Side-chain changes in a minibinder for a DUF4926 domain-containing protein

The target is a DUF4926 domain-containing protein from Alteromonadales.

Target sequence: MKQYSIVRIKKLNREFTFNESHMGTRSPSVGDVATIVDVYDGAFELECCDSDGCTIWLEIFDSKDAEFEILDDLPSIRLSQNDFIELFELMEKANELFHQSTKYSDPDKVKEFAQANYPLIRKFYYEILWDKLPEAEKERRLNE

Starting binder sequence: NEREYQEAYRAAKAELVDAIINGRGDIEDIIRRGEEILPIARKRDPKQASSIQKLLERLRAKL

Backbone model:
């Protein structure tokens, strides 16, 4: 199993303990969905979160502690911190333009956005994000 | 600094896991290093502190 894979607990072979000094609110249960957050020789750490992204539990499992169903085994997509900040700033500028009709209805404002931001849009669309797409998604887009 | 903390945390965690799962290393030294990192982790990252605390509890239970 790879880091950031998503799994469901099908069977528990070890009893986990929980106390108030631990992160979260309870121990693992059968049926829980969790993300692999770290991988070690013979072990891995899982995190189960609620719908708000808050930790329900965070536990170290060895290979024998449970049986899992792999729900999503795609590796994490990594961006450098600089690329992440640039992408956020691009989305921030796009949001500023599009959340106000007085701005997006003004052709000069749209032109200014395009001229200022197209180099960064090209960088992310054709290079950074394109290179990180799964091959099936690349092929789907190339065949359109 | 943050880089030095993260390296120390990852090393201590990996040693704890290896001792618990594979029976490797000097158990007393591994516990000591985990106990040294635990108060620092509590100030910096509650998730990391919880991981170290649980590993220490599990390793001590094997003694």
């Amino acid at each position: 199993m790879k880091q950031y894979s998503i799994v469901r607990i099908k069977k528990l072979n070890r009893e986990f303990t929980f106390n108030e000094s631990h992160m979260g609110t309870r121990s693992p249960s059968v049926g829980d969905v969790a993300t692999i957050v770290d991988v070690y020789d013979g072990a891995f750490e899982l995190e189960c979160c609620d719908s708000d992204g808050c930790t329900i539990w965070l536990e170290i499992f060895d290979s024998k502690d449970a049986e899992f169903e792999i729900l999503d085994d795609l590796p994490s997509i990594r961006l450098s911190q600089n690329d992440f900040i640039e992408l956020f700033e691009l989305m921030e500028k796009a949001n500023e333009l599009f959340h106000q009709s007085t701005k997006y209805s003004d052709p000069d404002k749209v032109k200014e956005f395009a001229q200022a931001n197209y180099p960064l849009i090209r960088k992310f669309y054709y290079e950074i994000l394109w290179d990180k797409l799964p091959e099936a998604e690349k092929e789907r887009r190339l065949n359109e | 600094n943050e880089r030095e903390y993260q390296e120390a945390y990852r090393a201590a965690k990996a040693e704890l896991v290896d001792a618990i799962i594979n029976g490797r290393g000097d158990i007393e030294d591994i516990i000591r290093r985990g106990e040294e990192i635990l108060p620092i982790a509590r100030k910096r990252d509650p998730k990391q502190a919880s991981s170290i605390q649980k590993l220490l509890e599990r390793l001590r239970a094997k003694l």

Every structure and binding effect described here is computed, and none has been measured.

1. The starting binder is the first template, the running best against which a variant is compared. What happens when its Glu57, in helix 3, changes to Val? Prediction: The variant underperforms in silico. Glu57 hydrogen-bonds to target His22, whereas the Val variant cannot be placed reliably on the target. Valine has no polar group to make that bond and suits a helix less well, and either could contribute.

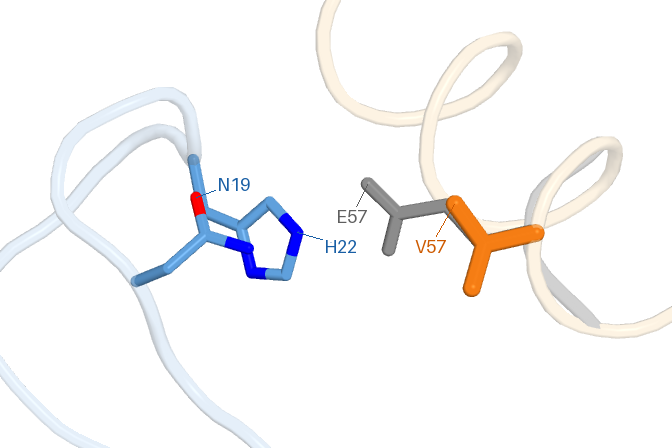
Glu57 to Val, overlaid on the template's pose near target Asn19 and His22, with the old side chain gray, the new one orange and target residues blue. In every panel, a dashed line is a polar contact in that particular model; only those that persist from model to model count as bonds in the text.

2. How does Asn22 to His, in binder helix 1, affect binding? Prediction: The variant performs about the same in silico, so the template stays. Asn22 hydrogen-bonds to the backbone of target Asp41. Histidine keeps that bond and adds contact with the same residue, while binder Asp18 no longer sits near Asp41's like charge. These apparently favorable shifts bring no clear gain.

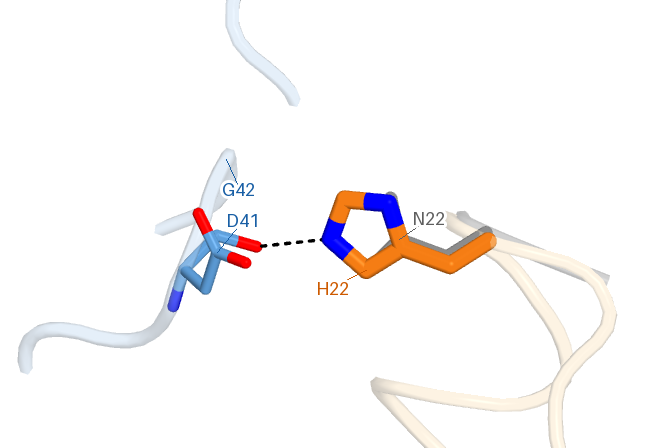
Asn22 to His beside target Asp41 and Gly42.

3. What follows from Ser50 to Ala in binder helix 3? Prediction: Modelled binding is essentially unchanged, and Ser50 is kept. Serine rests against target Met23 and hydrogen-bonds to its backbone; alanine keeps only the packing. Elsewhere, binder Gln53 gains a bond to the backbone of target Ser21, while binder Lys47 leaves target Leu58 and binder Arg58 loses its salt bridge to target Asp62. The serine hydroxyl seems dispensable.

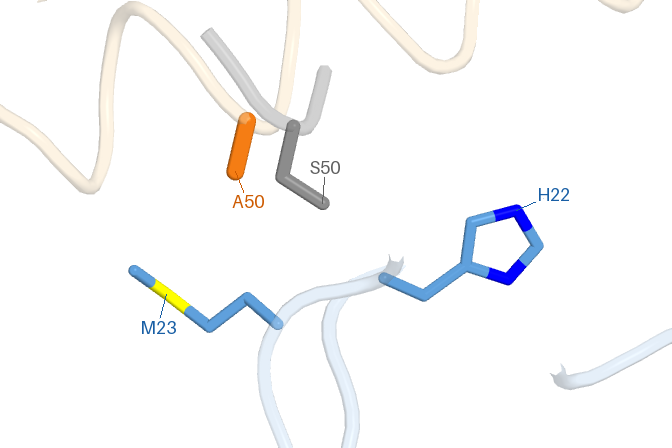
Ser50 to Ala beside target His22 and Met23.

4. What does Glu2 to Arg do at the start of binder helix 1? Prediction: The change is predicted to strengthen binding, and this variant becomes the template. Neither residue touches the target consistently, so contacts do not explain the gain. A more positive binder might suit the acidic target surface, but that is conjecture.

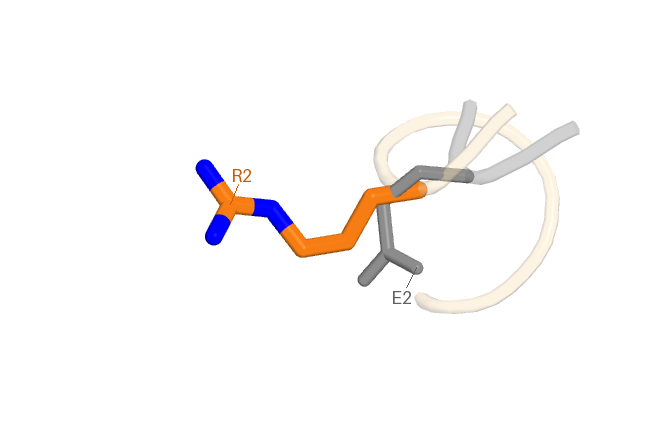
Glu2 to Arg, with no target residue close enough to draw.

5. With Arg2 in place, how does Lys54 to Leu in binder helix 3 fare? Prediction: It underperforms by a wide margin in silico. Lys54 lies against target His22 and Glu59, forms a salt bridge with Glu59 and hydrogen-bonds to the backbone of target Leu58. With leucine, no dependable bound arrangement emerges. Leucine can replace some of lysine's hydrocarbon stem but not its charged tip, which is probably the important loss.

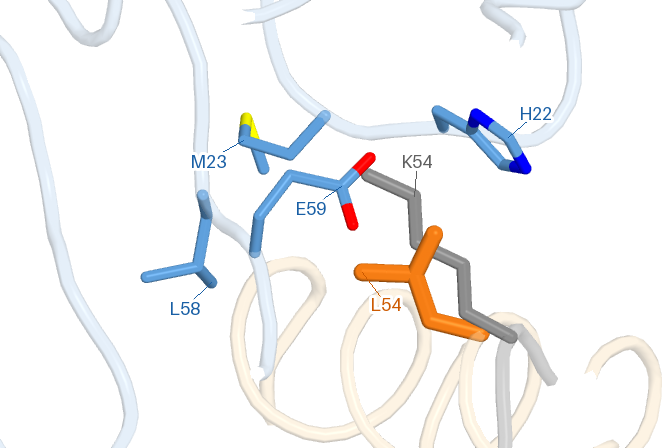
Lys54 to Leu among target His22, Met23, Leu58 and Glu59.

6. What is the effect of Ser50 to Tyr in the binder? Prediction: This change is predicted to weaken binding greatly. Serine sits against target Met23 and bonds to its backbone, but the tyrosine variant's position on the target is uncertain. Since alanine is tolerated without that bond, the likelier problem is a ring too bulky for the space.

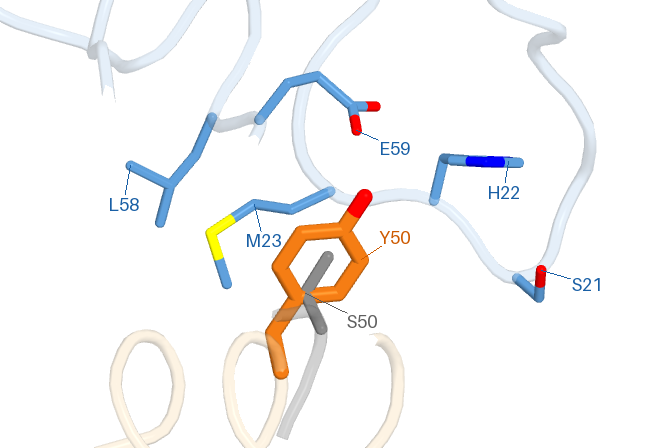
Ser50 to Tyr near target Ser21, His22, Met23, Leu58 and Glu59.

7. How does binder Lys54 to Thr compare with the template? Prediction: It underperforms in silico. Threonine only grazes target His22 and Glu59, and lysine's salt bridge to Glu59 and bond to the target Leu58 backbone are gone. Binder Glu57 gains a hydrogen bond to target Asn19, while binder Arg24 loses its salt bridge to target Asp41. Though polar, threonine is uncharged and seems too short to stand in for lysine.

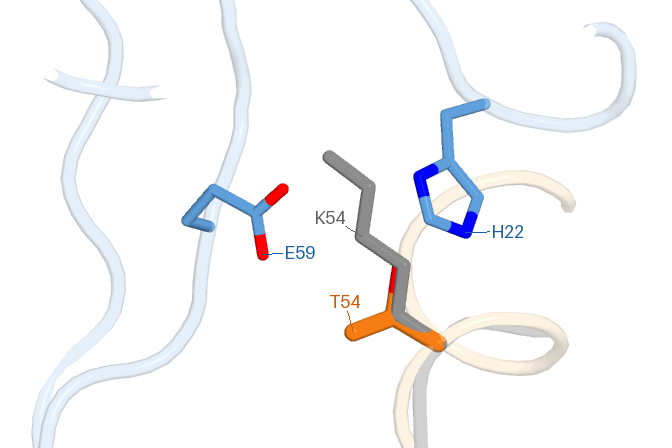
Lys54 to Thr near target His22 and Glu59, with the template binder overlaid on the variant's pose.

8. What does binder Asn22 to His do in the template that carries Arg2? Prediction: The variant outperforms in silico and becomes the template. In this background, Asn22 makes only glancing contact with target Asp41, whereas histidine lies against it and hydrogen-bonds to its backbone. The same change is neutral in the starting binder, where asparagine already makes that bond, so its value may depend on the contact it replaces.

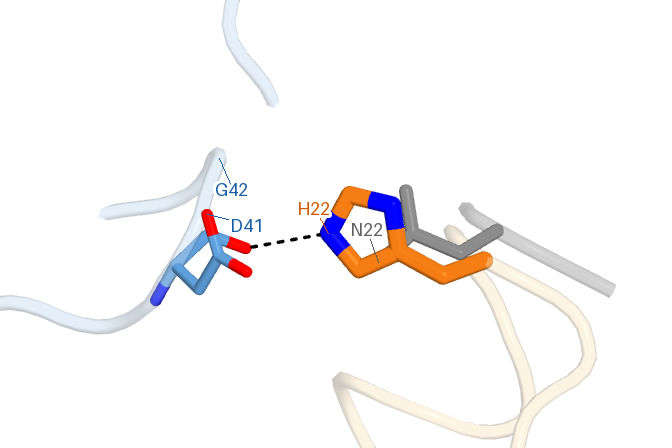
Asn22 to His in the Arg2 background, beside target Asp41 and Gly42.

9. With Arg2 and His22 carried forward, what comes of binder Lys54 to Trp? Prediction: A large weakening of binding is predicted. Lysine's contacts with target His22, Leu58 and Glu59 give way to a complex that cannot be modelled with confidence. Tryptophan offers plenty of surface, but no positive charge to pair with Glu59, and its rigid rings may fit poorly.

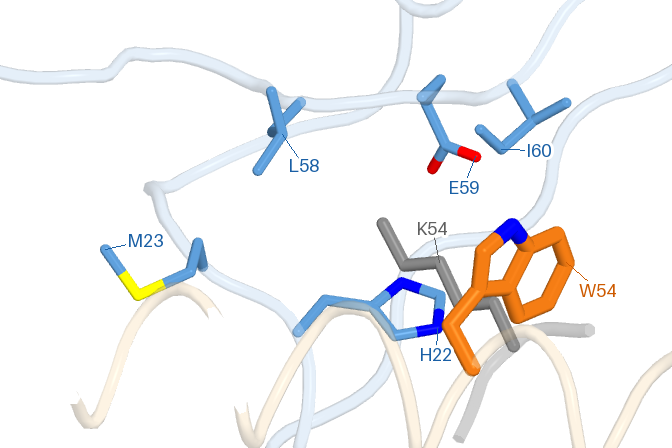
Lys54 to Trp among target His22, Met23, Leu58, Glu59 and Ile60.

10. What happens with Val17 to Thr in binder helix 1? Prediction: The change is predicted to weaken binding. Both residues press against target Tyr40, so the contact pattern alone does not account for it. Threonine has nearly valine's shape with a hydroxyl in place of a methyl, which suggests that this spot beside the aromatic ring prefers a nonpolar group.

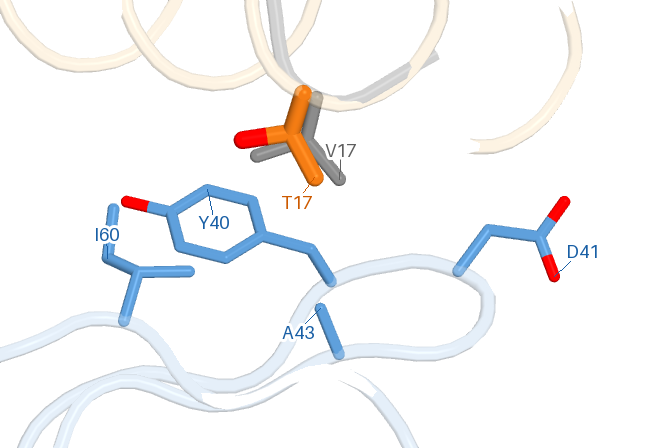
Val17 to Thr near target Tyr40, Asp41, Ala43 and Ile60.

11. How does the binder respond to Lys54 to Phe? Prediction: The variant underperforms severely in silico. Where lysine engages target His22, Glu59 and the Leu58 backbone, phenylalanine leaves the binder without a trustworthy placement. Its ring can supply neither the salt bridge nor the hydrogen bond, again pointing to a need for lysine's charged tip.

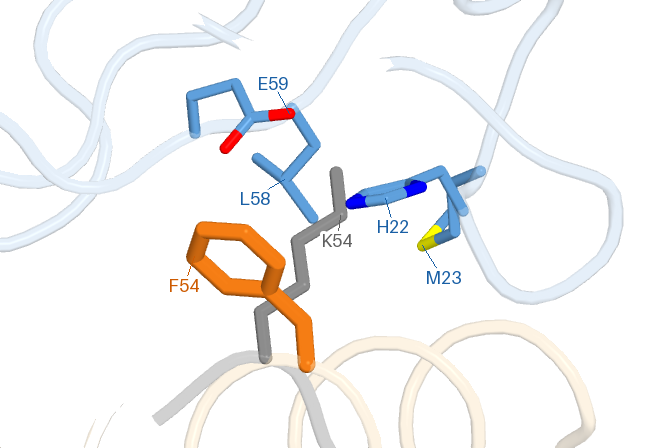
Lys54 to Phe among target His22, Met23, Leu58 and Glu59.

12. What is the result of Lys13 to Phe in binder helix 1? Prediction: It is expected to weaken binding. Lys13 forms salt bridges with target Asp38 and Glu45, and both hydrogen-bonds to and lies along target Tyr40. Phenylalanine touches Tyr40, Glu45 and target Ile60 but makes none of the polar links, and binder Ala14 and Val17 lose contact with Tyr40. Nonpolar contact apparently cannot repay the loss of charge pairing.

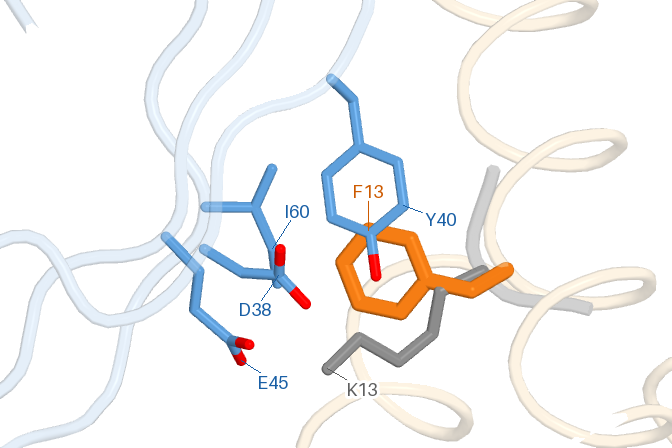
Lys13 to Phe among target Asp38, Tyr40, Glu45 and Ile60.

13. How does binder Lys54 to Leu fare now that the template also carries His22? Prediction: It again underperforms heavily in silico. This time leucine is modelled against target His22 and Glu59, but without lysine's salt bridge or its bond to the target Leu58 backbone. Other contacts shuffle: for example, binder Ile21 meets target Gly42 and binder Glu57 settles against target His22, while binder Ala14 leaves target Tyr40. Occupying lysine's place does not seem to be enough without its polar interactions.

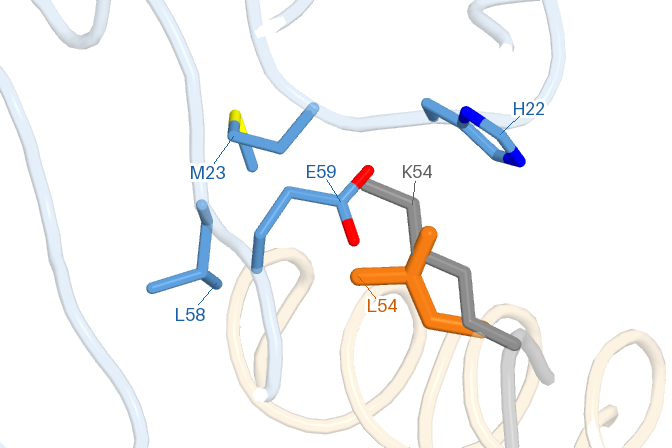
Lys54 to Leu in the binder carrying Arg2 and His22, among target His22, Met23, Leu58 and Glu59.

14. What does Lys13 to Glu do in the binder? Prediction: Binding is predicted to weaken. Glutamate keeps the hydrogen bond and packing with target Tyr40 and also touches target Ile60. However, the salt bridges to target Asp38 and Glu45 disappear, and a negative charge now sits near Glu45. Together with the phenylalanine result, this suggests that position 13 needs its positive charge.

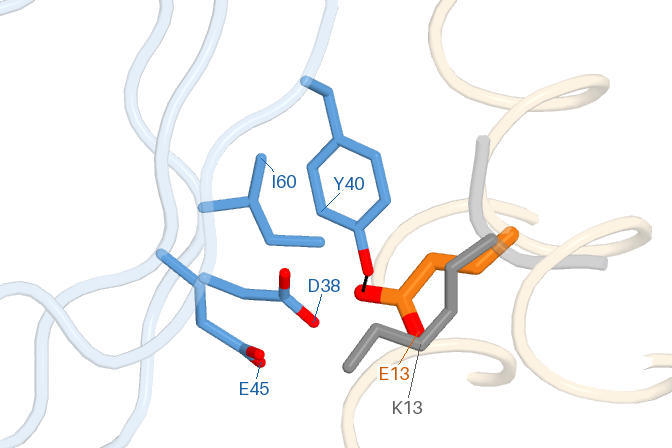
Lys13 to Glu among target Asp38, Tyr40, Glu45 and Ile60.

15. What comes of Ile21 to Val in binder helix 1? Prediction: This variant outperforms in silico and takes over as the template. Isoleucine sits against target Ala43 and Asp62, while the shorter valine just brushes those residues and target Gly42. Less contact does not readily explain a gain, though the smaller side chain may ease crowding or cover less of Asp62's charge.

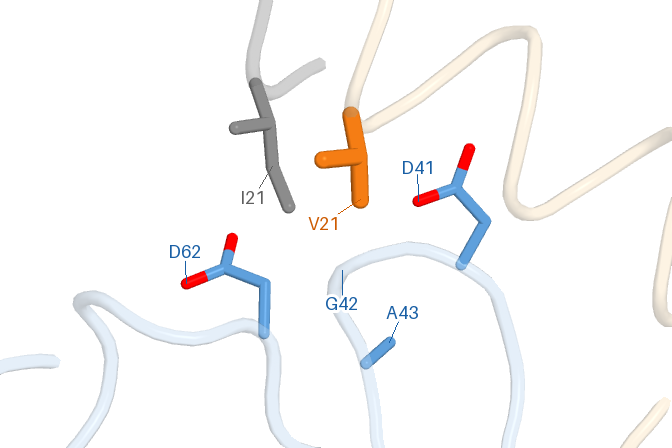
Ile21 to Val near target Asp41, Gly42, Ala43 and Asp62.

16. With Val21 carried forward, how does binder Val17 to Ile perform? Prediction: It is predicted to strengthen binding, and Ile17 joins the template. Valine contacts target Tyr40; isoleucine keeps that contact and also reaches target Ile60. The extra carbon probably fills out a hydrophobic patch, consistent with the poorer showing of polar threonine here.

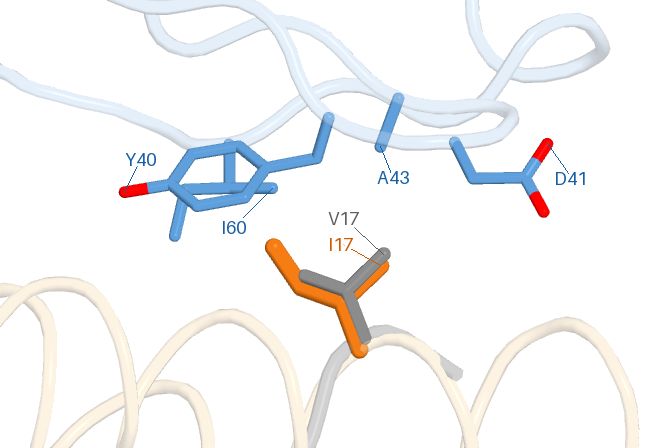
Val17 to Ile near target Tyr40, Asp41, Ala43 and Ile60.

17. What is the effect of Leu55 to Trp in binder helix 3? Prediction: The change is predicted to weaken binding sharply. Leucine rests on target Ile60. Tryptophan touches both Ile60 and target Ala43, but binder Ile17 loses its own contact with Ile60. The large rings may disturb the close fit around that residue.

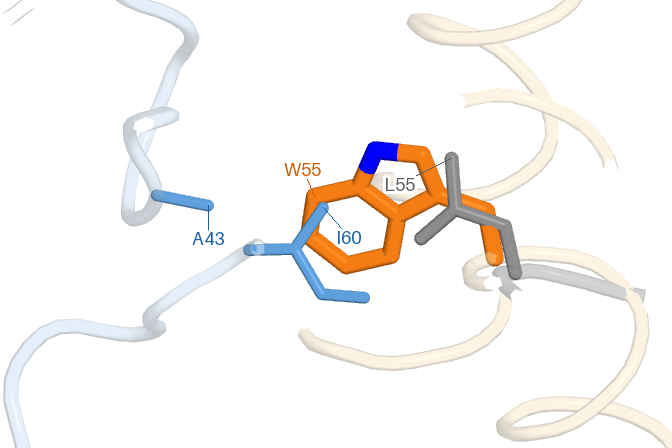
Leu55 to Trp beside target Ala43 and Ile60.

18. What happens when Tyr5, in binder helix 1, changes to Ala? Prediction: The variant is about level with the template in silico and is not carried forward. Neither side chain makes lasting contact with the target, so the ring appears to contribute little to modelled binding.

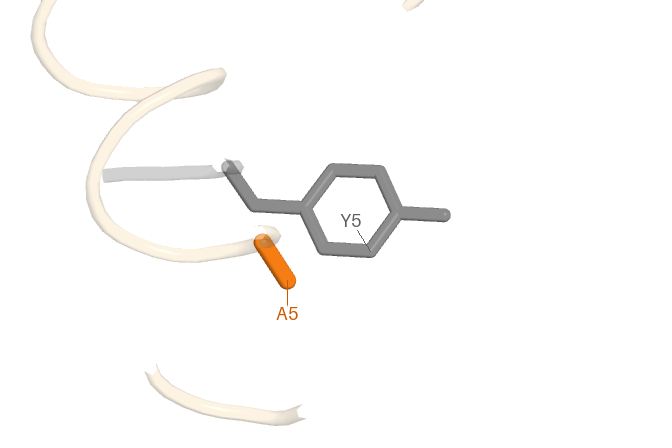
Tyr5 to Ala, with no target residue close enough to draw.

19. How does binder Leu55 to Phe fare? Prediction: It underperforms the template by a large margin in silico. Phenylalanine keeps leucine's contact with target Ile60 and also meets target Glu45, while binder Val21 gains contact with target Gly42. The added contacts do not explain the decline. As with tryptophan, an aromatic side chain may be too bulky or rigid for this site.

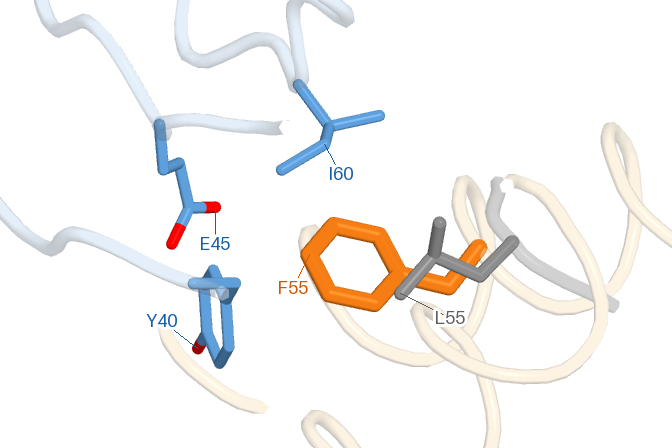
Leu55 to Phe near target Tyr40, Glu45 and Ile60.

The best design overall is variant 16, which combines Glu2 to Arg, Val17 to Ile, Ile21 to Val and Asn22 to His. It far outperforms the starting binder in silico, and its interface is modelled with confidence.

Final binder sequence: NRREYQEAYRAAKAELIDAIVHGRGDIEDIIRRGEEILPIARKRDPKQASSIQKLLERLRAKL

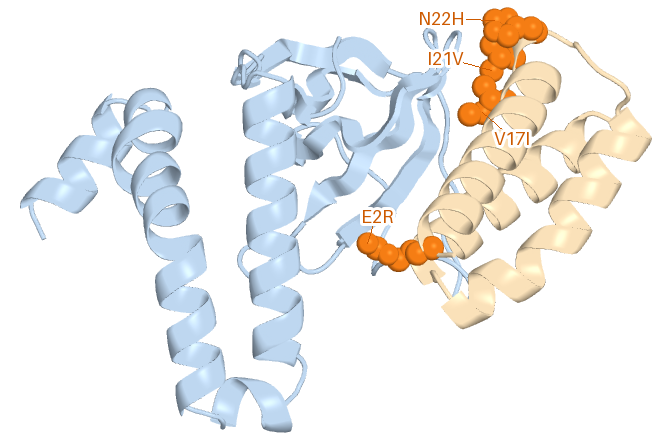
The whole final complex, with the target pale blue, the binder pale orange and side chains that differ from the start as orange spheres.

For this target, the predictions favor a snug aliphatic patch flanked by positive charges. Binder Ile17 spans target Tyr40 and Ile60, and binder Leu55 also rests on Ile60. Binder Lys54 pairs with target Glu59 and bonds to the target Leu58 backbone, and every replacement tried for it is predicted to weaken binding. Binder Lys13 engages target Tyr40 and Glu45 and is likewise best left positive. In the final model, binder Arg10, Arg24, Lys47 and Arg58 form salt bridges with target Asp38, Asp41, Glu47 and Asp62, respectively, although no variant tests them.

Around this center, the predictions favor a small binder residue at 50 beside target Met23, valine over isoleucine at 21, histidine at 22 against target Asp41, and glutamate over valine at 57 facing target His22. Arginine at 2 is favored without any steady contact. They argue against aromatic rings at binder positions 13, 50, 54 and 55, a polar residue at 17, and giving up the positive charge at 13 or 54.